Side-chain edits in a minibinder against a phage tail assembly chaperone

The target is a phage tail assembly chaperone from Pseudomonas, possibly a single domain of it. Its site centers on an exposed strand with neighboring loops and helices.

Target sequence: MMNYYRDPTTKQVYAYPADGSDDDHISDELIPMSATEVETHLNPAPRPMSAEQLATVERAWRDTTLGSVLWLRERHRDEQDLQLPLSLTGAQFVELLSYLQKLRDWPQSAKFPAEQSRPVAPPWIAEQRL

Starting sequence of the 93-residue binder: GVKLKGVKGEVILAVVFILKSGSSFIVPEKGRNPKKMARRMKKDVRELDAKSDIARFIVHVYVYDENGNLAESAVRELETAEEVLEYIDELVQ

Backbone model:
Amino acid sequence: MMNYYRDPTTKQVYAYPADGSDDDHISDELIPMSATEVETHLNPAPRPMSAEQLATVERAWRDTTLGSVLWLRERHRDEQDLQLPLSLTGAQFVELLSYLQKLRDWPQSAKFPAEQSRPVAPPWIAEQRL
Amino acid sequence: GVKLKGVKGEVILAVVFILKSGSSFIVPEKGRNPKKMARRMKKDVRELDAKSDIARFIVHVYVYDENGNLAESAVRELETAEEVLEYIDELVQ
């Protein structure tokens, strides 16, 4: 069980044992926090993101998603160049290329940055392993 | 690495708890008995980890000599309470 204090200058929050075992180390400048202030600090209400913040997060999702599947295209190209058996069918490769293009174009979509309207991965992608 | 056995001066052992929300708080320990400080901090870390949604921890250690001069320091960012407990044990080994 902890009692919480705020430094009024830095706004930093400190916690000390409620049994008083460290109370002689609590700086006189620290302000005790009320139960409500503690609850708000530890469990803040979500703030709505601005349109700019939403777009930034959604571009990061796009970049990460693109990077996570690009290896499939590179593997297919390597297999072709080395004349190895192909891991993807021709139909799957066309689906992959279409998905990659939709990901690249996602930030220019009229529906961007709506998460519900993200390009949908072909279902077979989730089954691929290195 | 920093070792607290045989220290002659004051020790500051502080853990910054960074919540998944981005909020944080510090539990500081200050004194001259590293083993007692370590036991108390480990208890606090276990209790707070059980009650809070903690993303990561930053452990600060500052060791002073008998003249009050800083002799050693360390800052370690750790991902789990278990790593923090293990690091604290290493400090007082």

All structures and binding effects described here are computed, and none is measured. In the starting model, the binder's second strand pairs with the backbone of target Val13 and Ala15, while its first helix lies by target Met2 and Asp22. Each candidate makes one edit to the current lead, initially the starting design, and an edit is carried forward only if it ranks higher.

Changing lysine 30 to isoleucine gives a large predicted loss. The lysine, on the binder's second strand, has a backbone hydrogen bond to target His25. The variant cannot be placed reliably on the target, so its contacts offer no explanation.

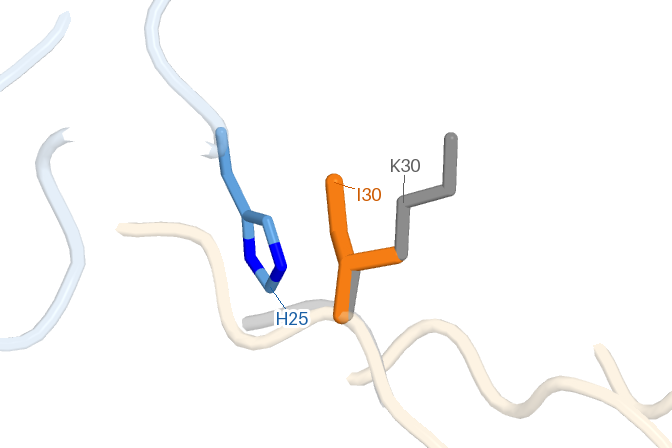
Lysine 30 to isoleucine near target His25, overlaid on the earlier pose, with the old side chain gray, the new one orange and target residues blue. Dashes in these pictures mark polar contacts in a single prediction; some don't hold up in repeat predictions, and the text doesn't count them.

The candidate with isoleucine 26 to leucine ranks lower. The isoleucine supplies the backbone pairing with target Val13 and Ala15 and rests against Gln12 and Tyr14. Leucine yields no dependable pose, perhaps because it lacks the beta branching that favors a strand.

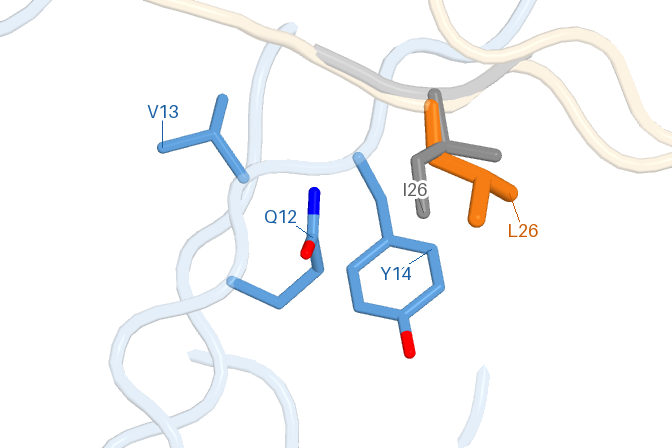
Isoleucine 26 to leucine, with target Gln12, Val13 and Tyr14.

Serine 23 to lysine comes out behind in the prediction. Early in the second strand, the serine touches target His41 and hydrogen bonds to its backbone. Placement becomes uncertain with lysine, whose long, charged side chain may fit this close polar contact poorly.

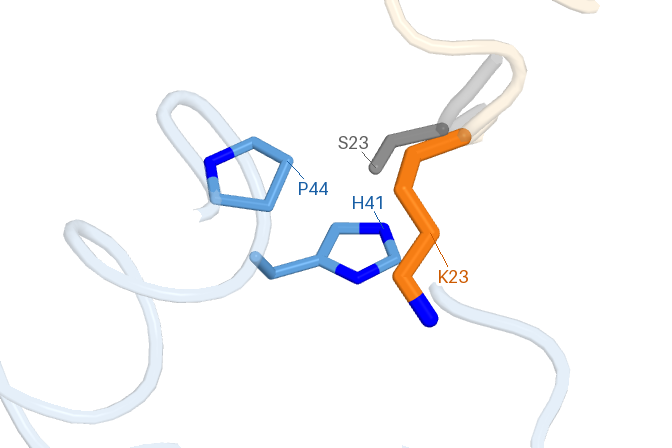
Serine 23 to lysine, overlaid on the earlier pose beside target His41 and Pro44.

In the binder's first helix, aspartate 44 to threonine leaves the ranking about the same. Both side chains lie against target Met2, a contact that apparently does not need the charge.

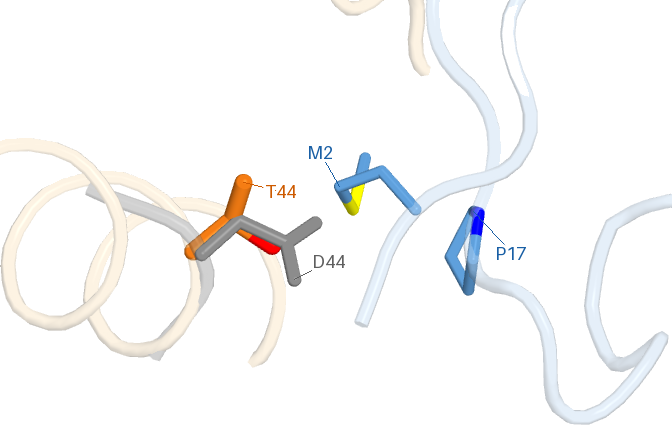
Aspartate 44 to threonine, with target Met2 and Pro17.

Editing phenylalanine 25 to tyrosine brings a predicted loss. The phenylalanine reaches from the second strand into a largely nonpolar patch of target Tyr4, Val13, Ala15 and Leu42. No reliable arrangement emerges for tyrosine, whose hydroxyl may be costly to bury there.

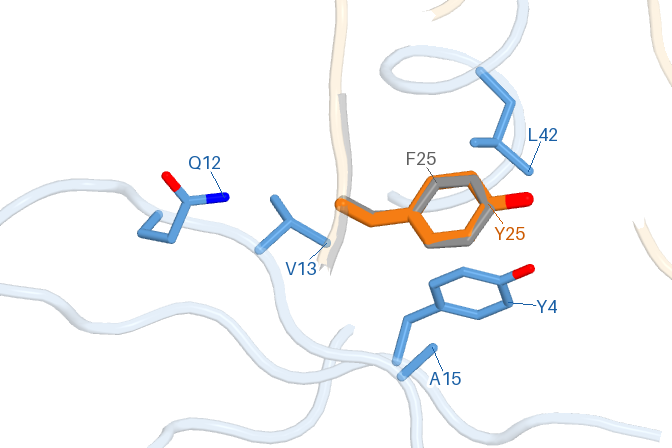
Phenylalanine 25 to tyrosine among target Tyr4, Gln12, Val13, Ala15 and Leu42.

Serine 23 to asparagine ranks higher and becomes the current lead. Like serine, asparagine touches target His41 and hydrogen bonds to its backbone, so the contacts alone do not explain the gain. A compact, neutral amide may reach that backbone more comfortably than serine or lysine.

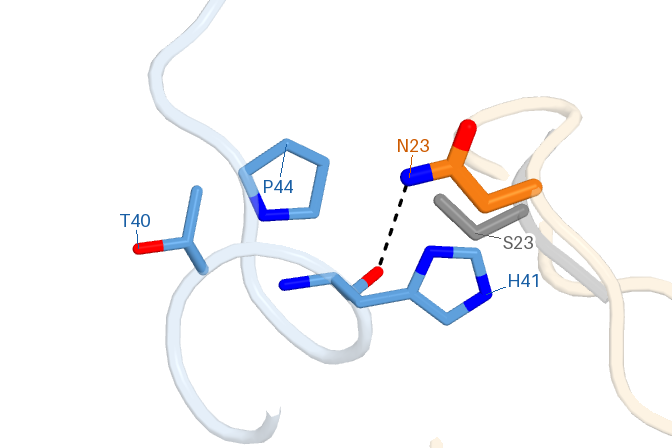
Serine 23 to asparagine, with target Thr40, His41 and Pro44.

In a binder loop, serine 52 to leucine gives a predicted gain and is carried forward with Asn23. The serine has no consistent partner, whereas leucine meets target Leu42. This plausibly extends the hydrophobic cluster that binder Leu19 and Phe25 form around the same residue.

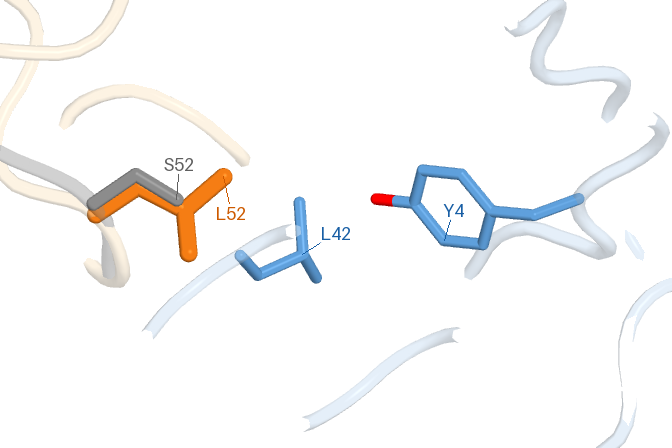
Serine 52 to leucine beside target Tyr4 and Leu42.

With phenylalanine 25 to arginine, the candidate comes out far behind in the prediction. The binder adopts a different pose, in which the arginine touches target Gln101 and forms a salt bridge with Asp105, in place of the ring's contacts with the nonpolar patch. Together with the tyrosine result, this suggests that the patch disfavors polar groups.

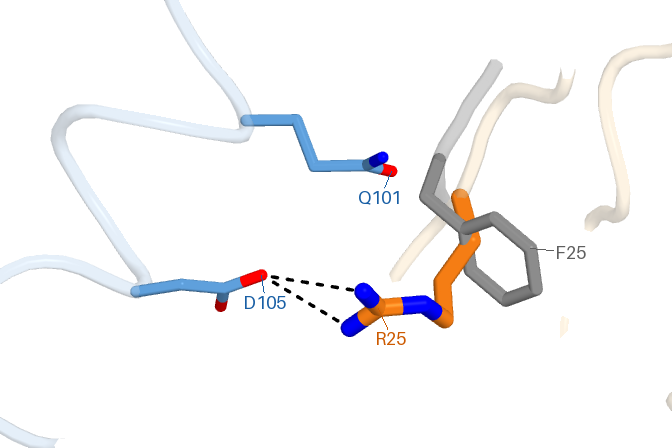
Phenylalanine 25 to arginine near target Gln101 and Asp105, with the earlier binder overlaid on the new pose.

Leucine 52 to methionine ranks about level, so leucine stays. Methionine only grazes target Tyr4 and Leu42, where leucine sits against Leu42. Either nonpolar side chain seems to serve this loop better than serine.

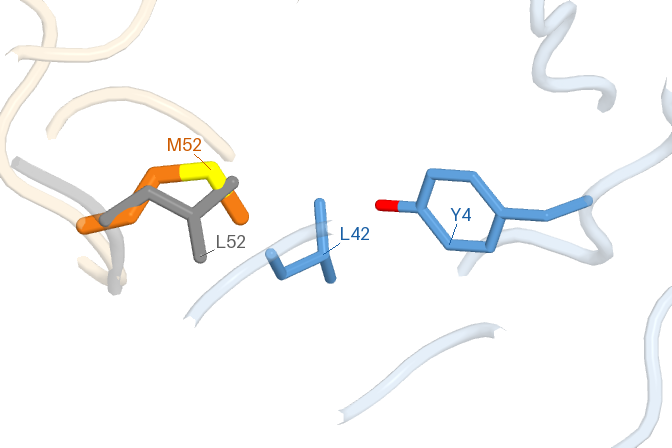
Leucine 52 to methionine, with target Tyr4 and Leu42.

The prediction is essentially unchanged by arginine 40 to tyrosine, in the binder's first helix. The arginine's salt bridge with target Asp22 disappears, and tyrosine finds no lasting contact. That bridge therefore appears to contribute little.

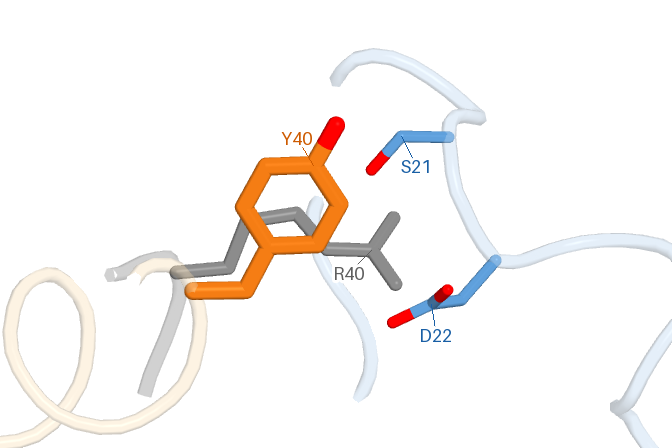
Arginine 40 to tyrosine near target Ser21 and Asp22.

Proline 28 to phenylalanine ranks far lower. On the second strand, proline nestles against target Tyr14 and Tyr16, while phenylalanine merely brushes target Ala15 and Asp22. The larger ring probably cannot occupy the space that suits proline.

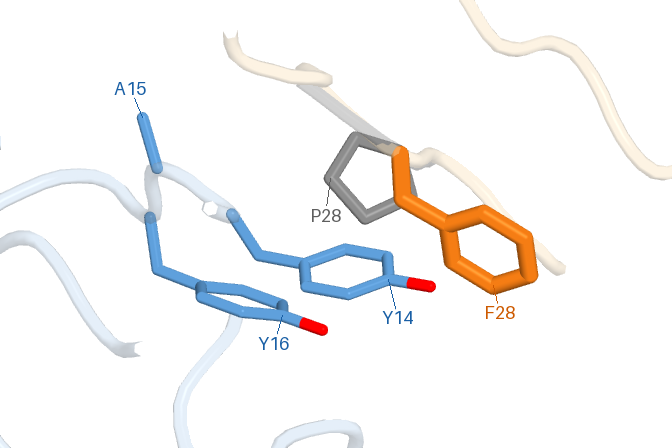
Proline 28 to phenylalanine, with target Tyr14, Ala15 and Tyr16.

Next along the strand, glutamate 29 to lysine comes out ahead in the prediction and joins the current lead. Glutamate puts a negative charge near target Asp22, and lysine turns that likely repulsion into a salt bridge. The benefit seems to outweigh a shift at binder Asp44, which leaves target Met2 and approaches the like-charged Asp22.

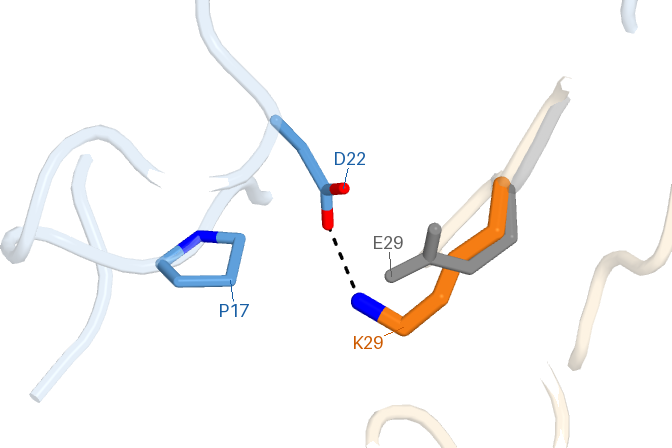
Glutamate 29 to lysine near target Pro17 and Asp22, with the earlier binder overlaid on the new pose.

Changing lysine 29 to arginine produces a predicted loss. The salt bridge with target Asp22 persists, binder Ala14 gains contact with target Pro123, and binder Asp44 returns from target Asp22 to Met2. These contacts do not account for the loss, but positive charge alone is evidently not the whole preference.

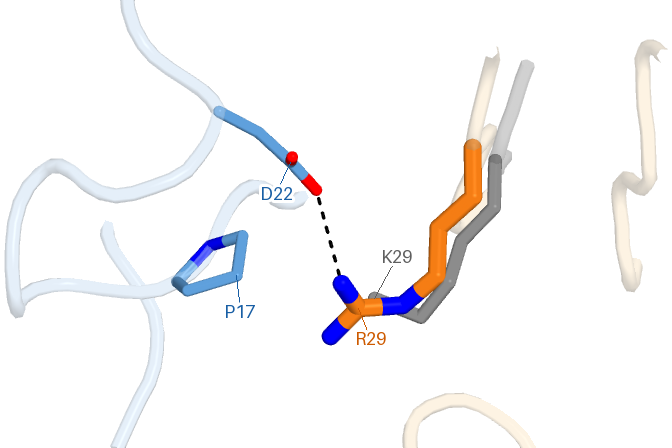
Lysine 29 to arginine, with target Pro17 and Asp22.

Leucine 48 to aspartate, in the first helix, makes no appreciable difference to the ranking. Either residue touches target Met2, and binder Asp44 also regains that contact in the variant. Tolerance of a charge suggests that this spot depends little on hydrophobic burial.

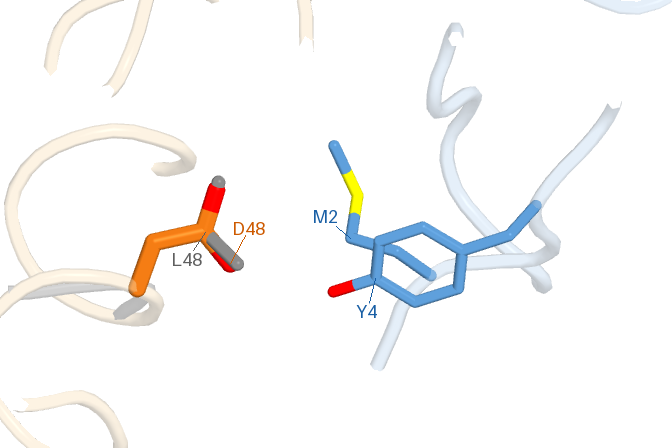
Leucine 48 to aspartate beside target Met2 and Tyr4.

The candidate carrying isoleucine 26 to proline ranks lower. Proline keeps the contact with target Tyr14 and the backbone bond to Ala15 but loses the bond to Val13, as expected of a residue without an amide hydrogen. Its added contact with target Gln12 and a hydrogen bond from binder Glu47 to the target Met1 backbone apparently do not compensate.

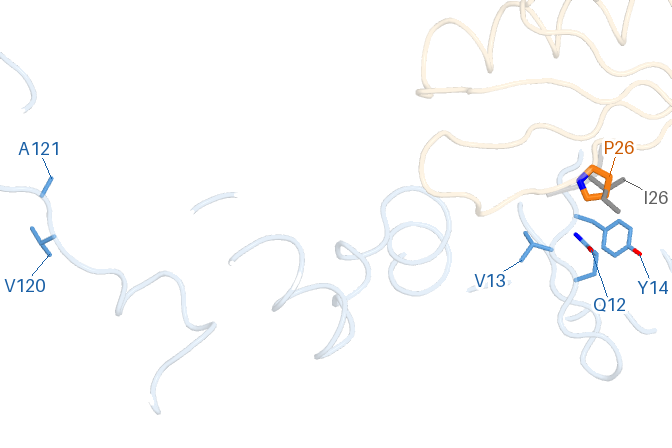
Isoleucine 26 to proline, with target Gln12, Val13, Tyr14, Val120 and Ala121.

In the binder loop before the second strand, serine 21 to isoleucine causes a large predicted loss. Serine touches target Pro44, while isoleucine also reaches Leu42 and Asn43, and binder Glu47 bonds to the target Met1 backbone. The added contacts leave the loss unexplained, although a bulky, branched residue may strain the loop.

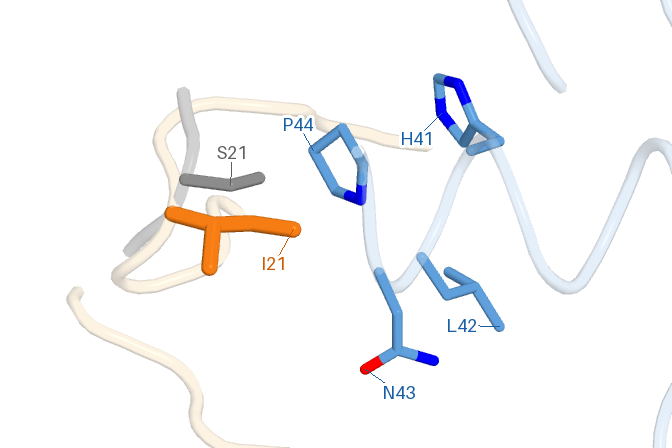
Binder serine 21 to isoleucine, with target His41, Leu42, Asn43 and Pro44.

Lysine 30 to asparagine comes out about even and is not kept. Both residues lie against target His25 and hydrogen bond to it through their backbone. Lysine's charge thus seems dispensable, and the loss with isoleucine may reflect branching or lack of polarity.

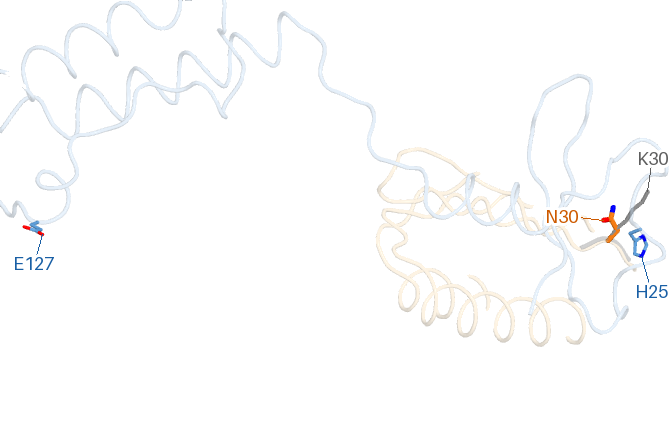
Lysine 30 to asparagine near target His25 and Glu127.

The best design overall combines serine 23 to asparagine, serine 52 to leucine and glutamate 29 to lysine. It ranks far higher than the start, and its interface is predicted with confidence.

Final sequence: GVKLKGVKGEVILAVVFILKSGNSFIVPKKGRNPKKMARRMKKDVRELDAKLDIARFIVHVYVYDENGNLAESAVRELETAEEVLEYIDELVQ

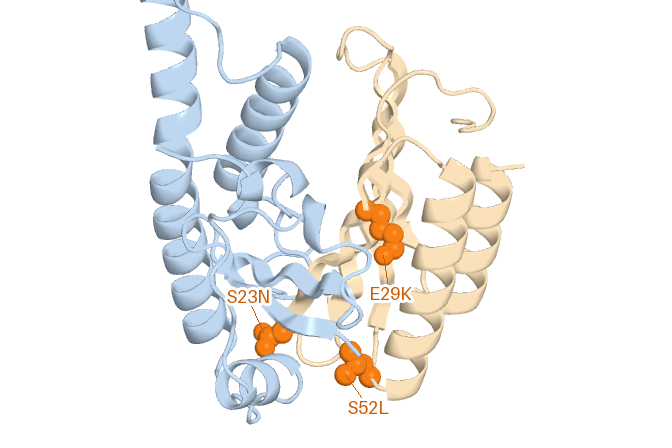
The final complex, with the target pale blue, the binder pale orange and side chains that differ from the start as orange spheres.

Against this target, the predictions favor a binder strand paired with target Val13 and Ala15. Along it they prefer phenylalanine at 25 for the nonpolar patch, isoleucine at 26 for the pairing, and proline at 28 against target Tyr14 and Tyr16. On the flanks they favor asparagine at binder position 23 by target His41, lysine at 29 opposite target Asp22, and leucine or methionine at 52 beside target Leu42. Small serine suits binder position 21, and polar lysine or asparagine suits 30. Binder positions 40, 44 and 48 each tolerate the one replacement tried, while the final model's contacts from binder Val16, Ile18, Arg56, Tyr62 and Leu70 remain untested.

The predictions disfavor a hydroxyl or positive charge at binder position 25, leucine or proline at 26, a large aromatic ring at 28, lysine at 23, and isoleucine at 21 or 30. At 29, both glutamate and arginine rank below lysine.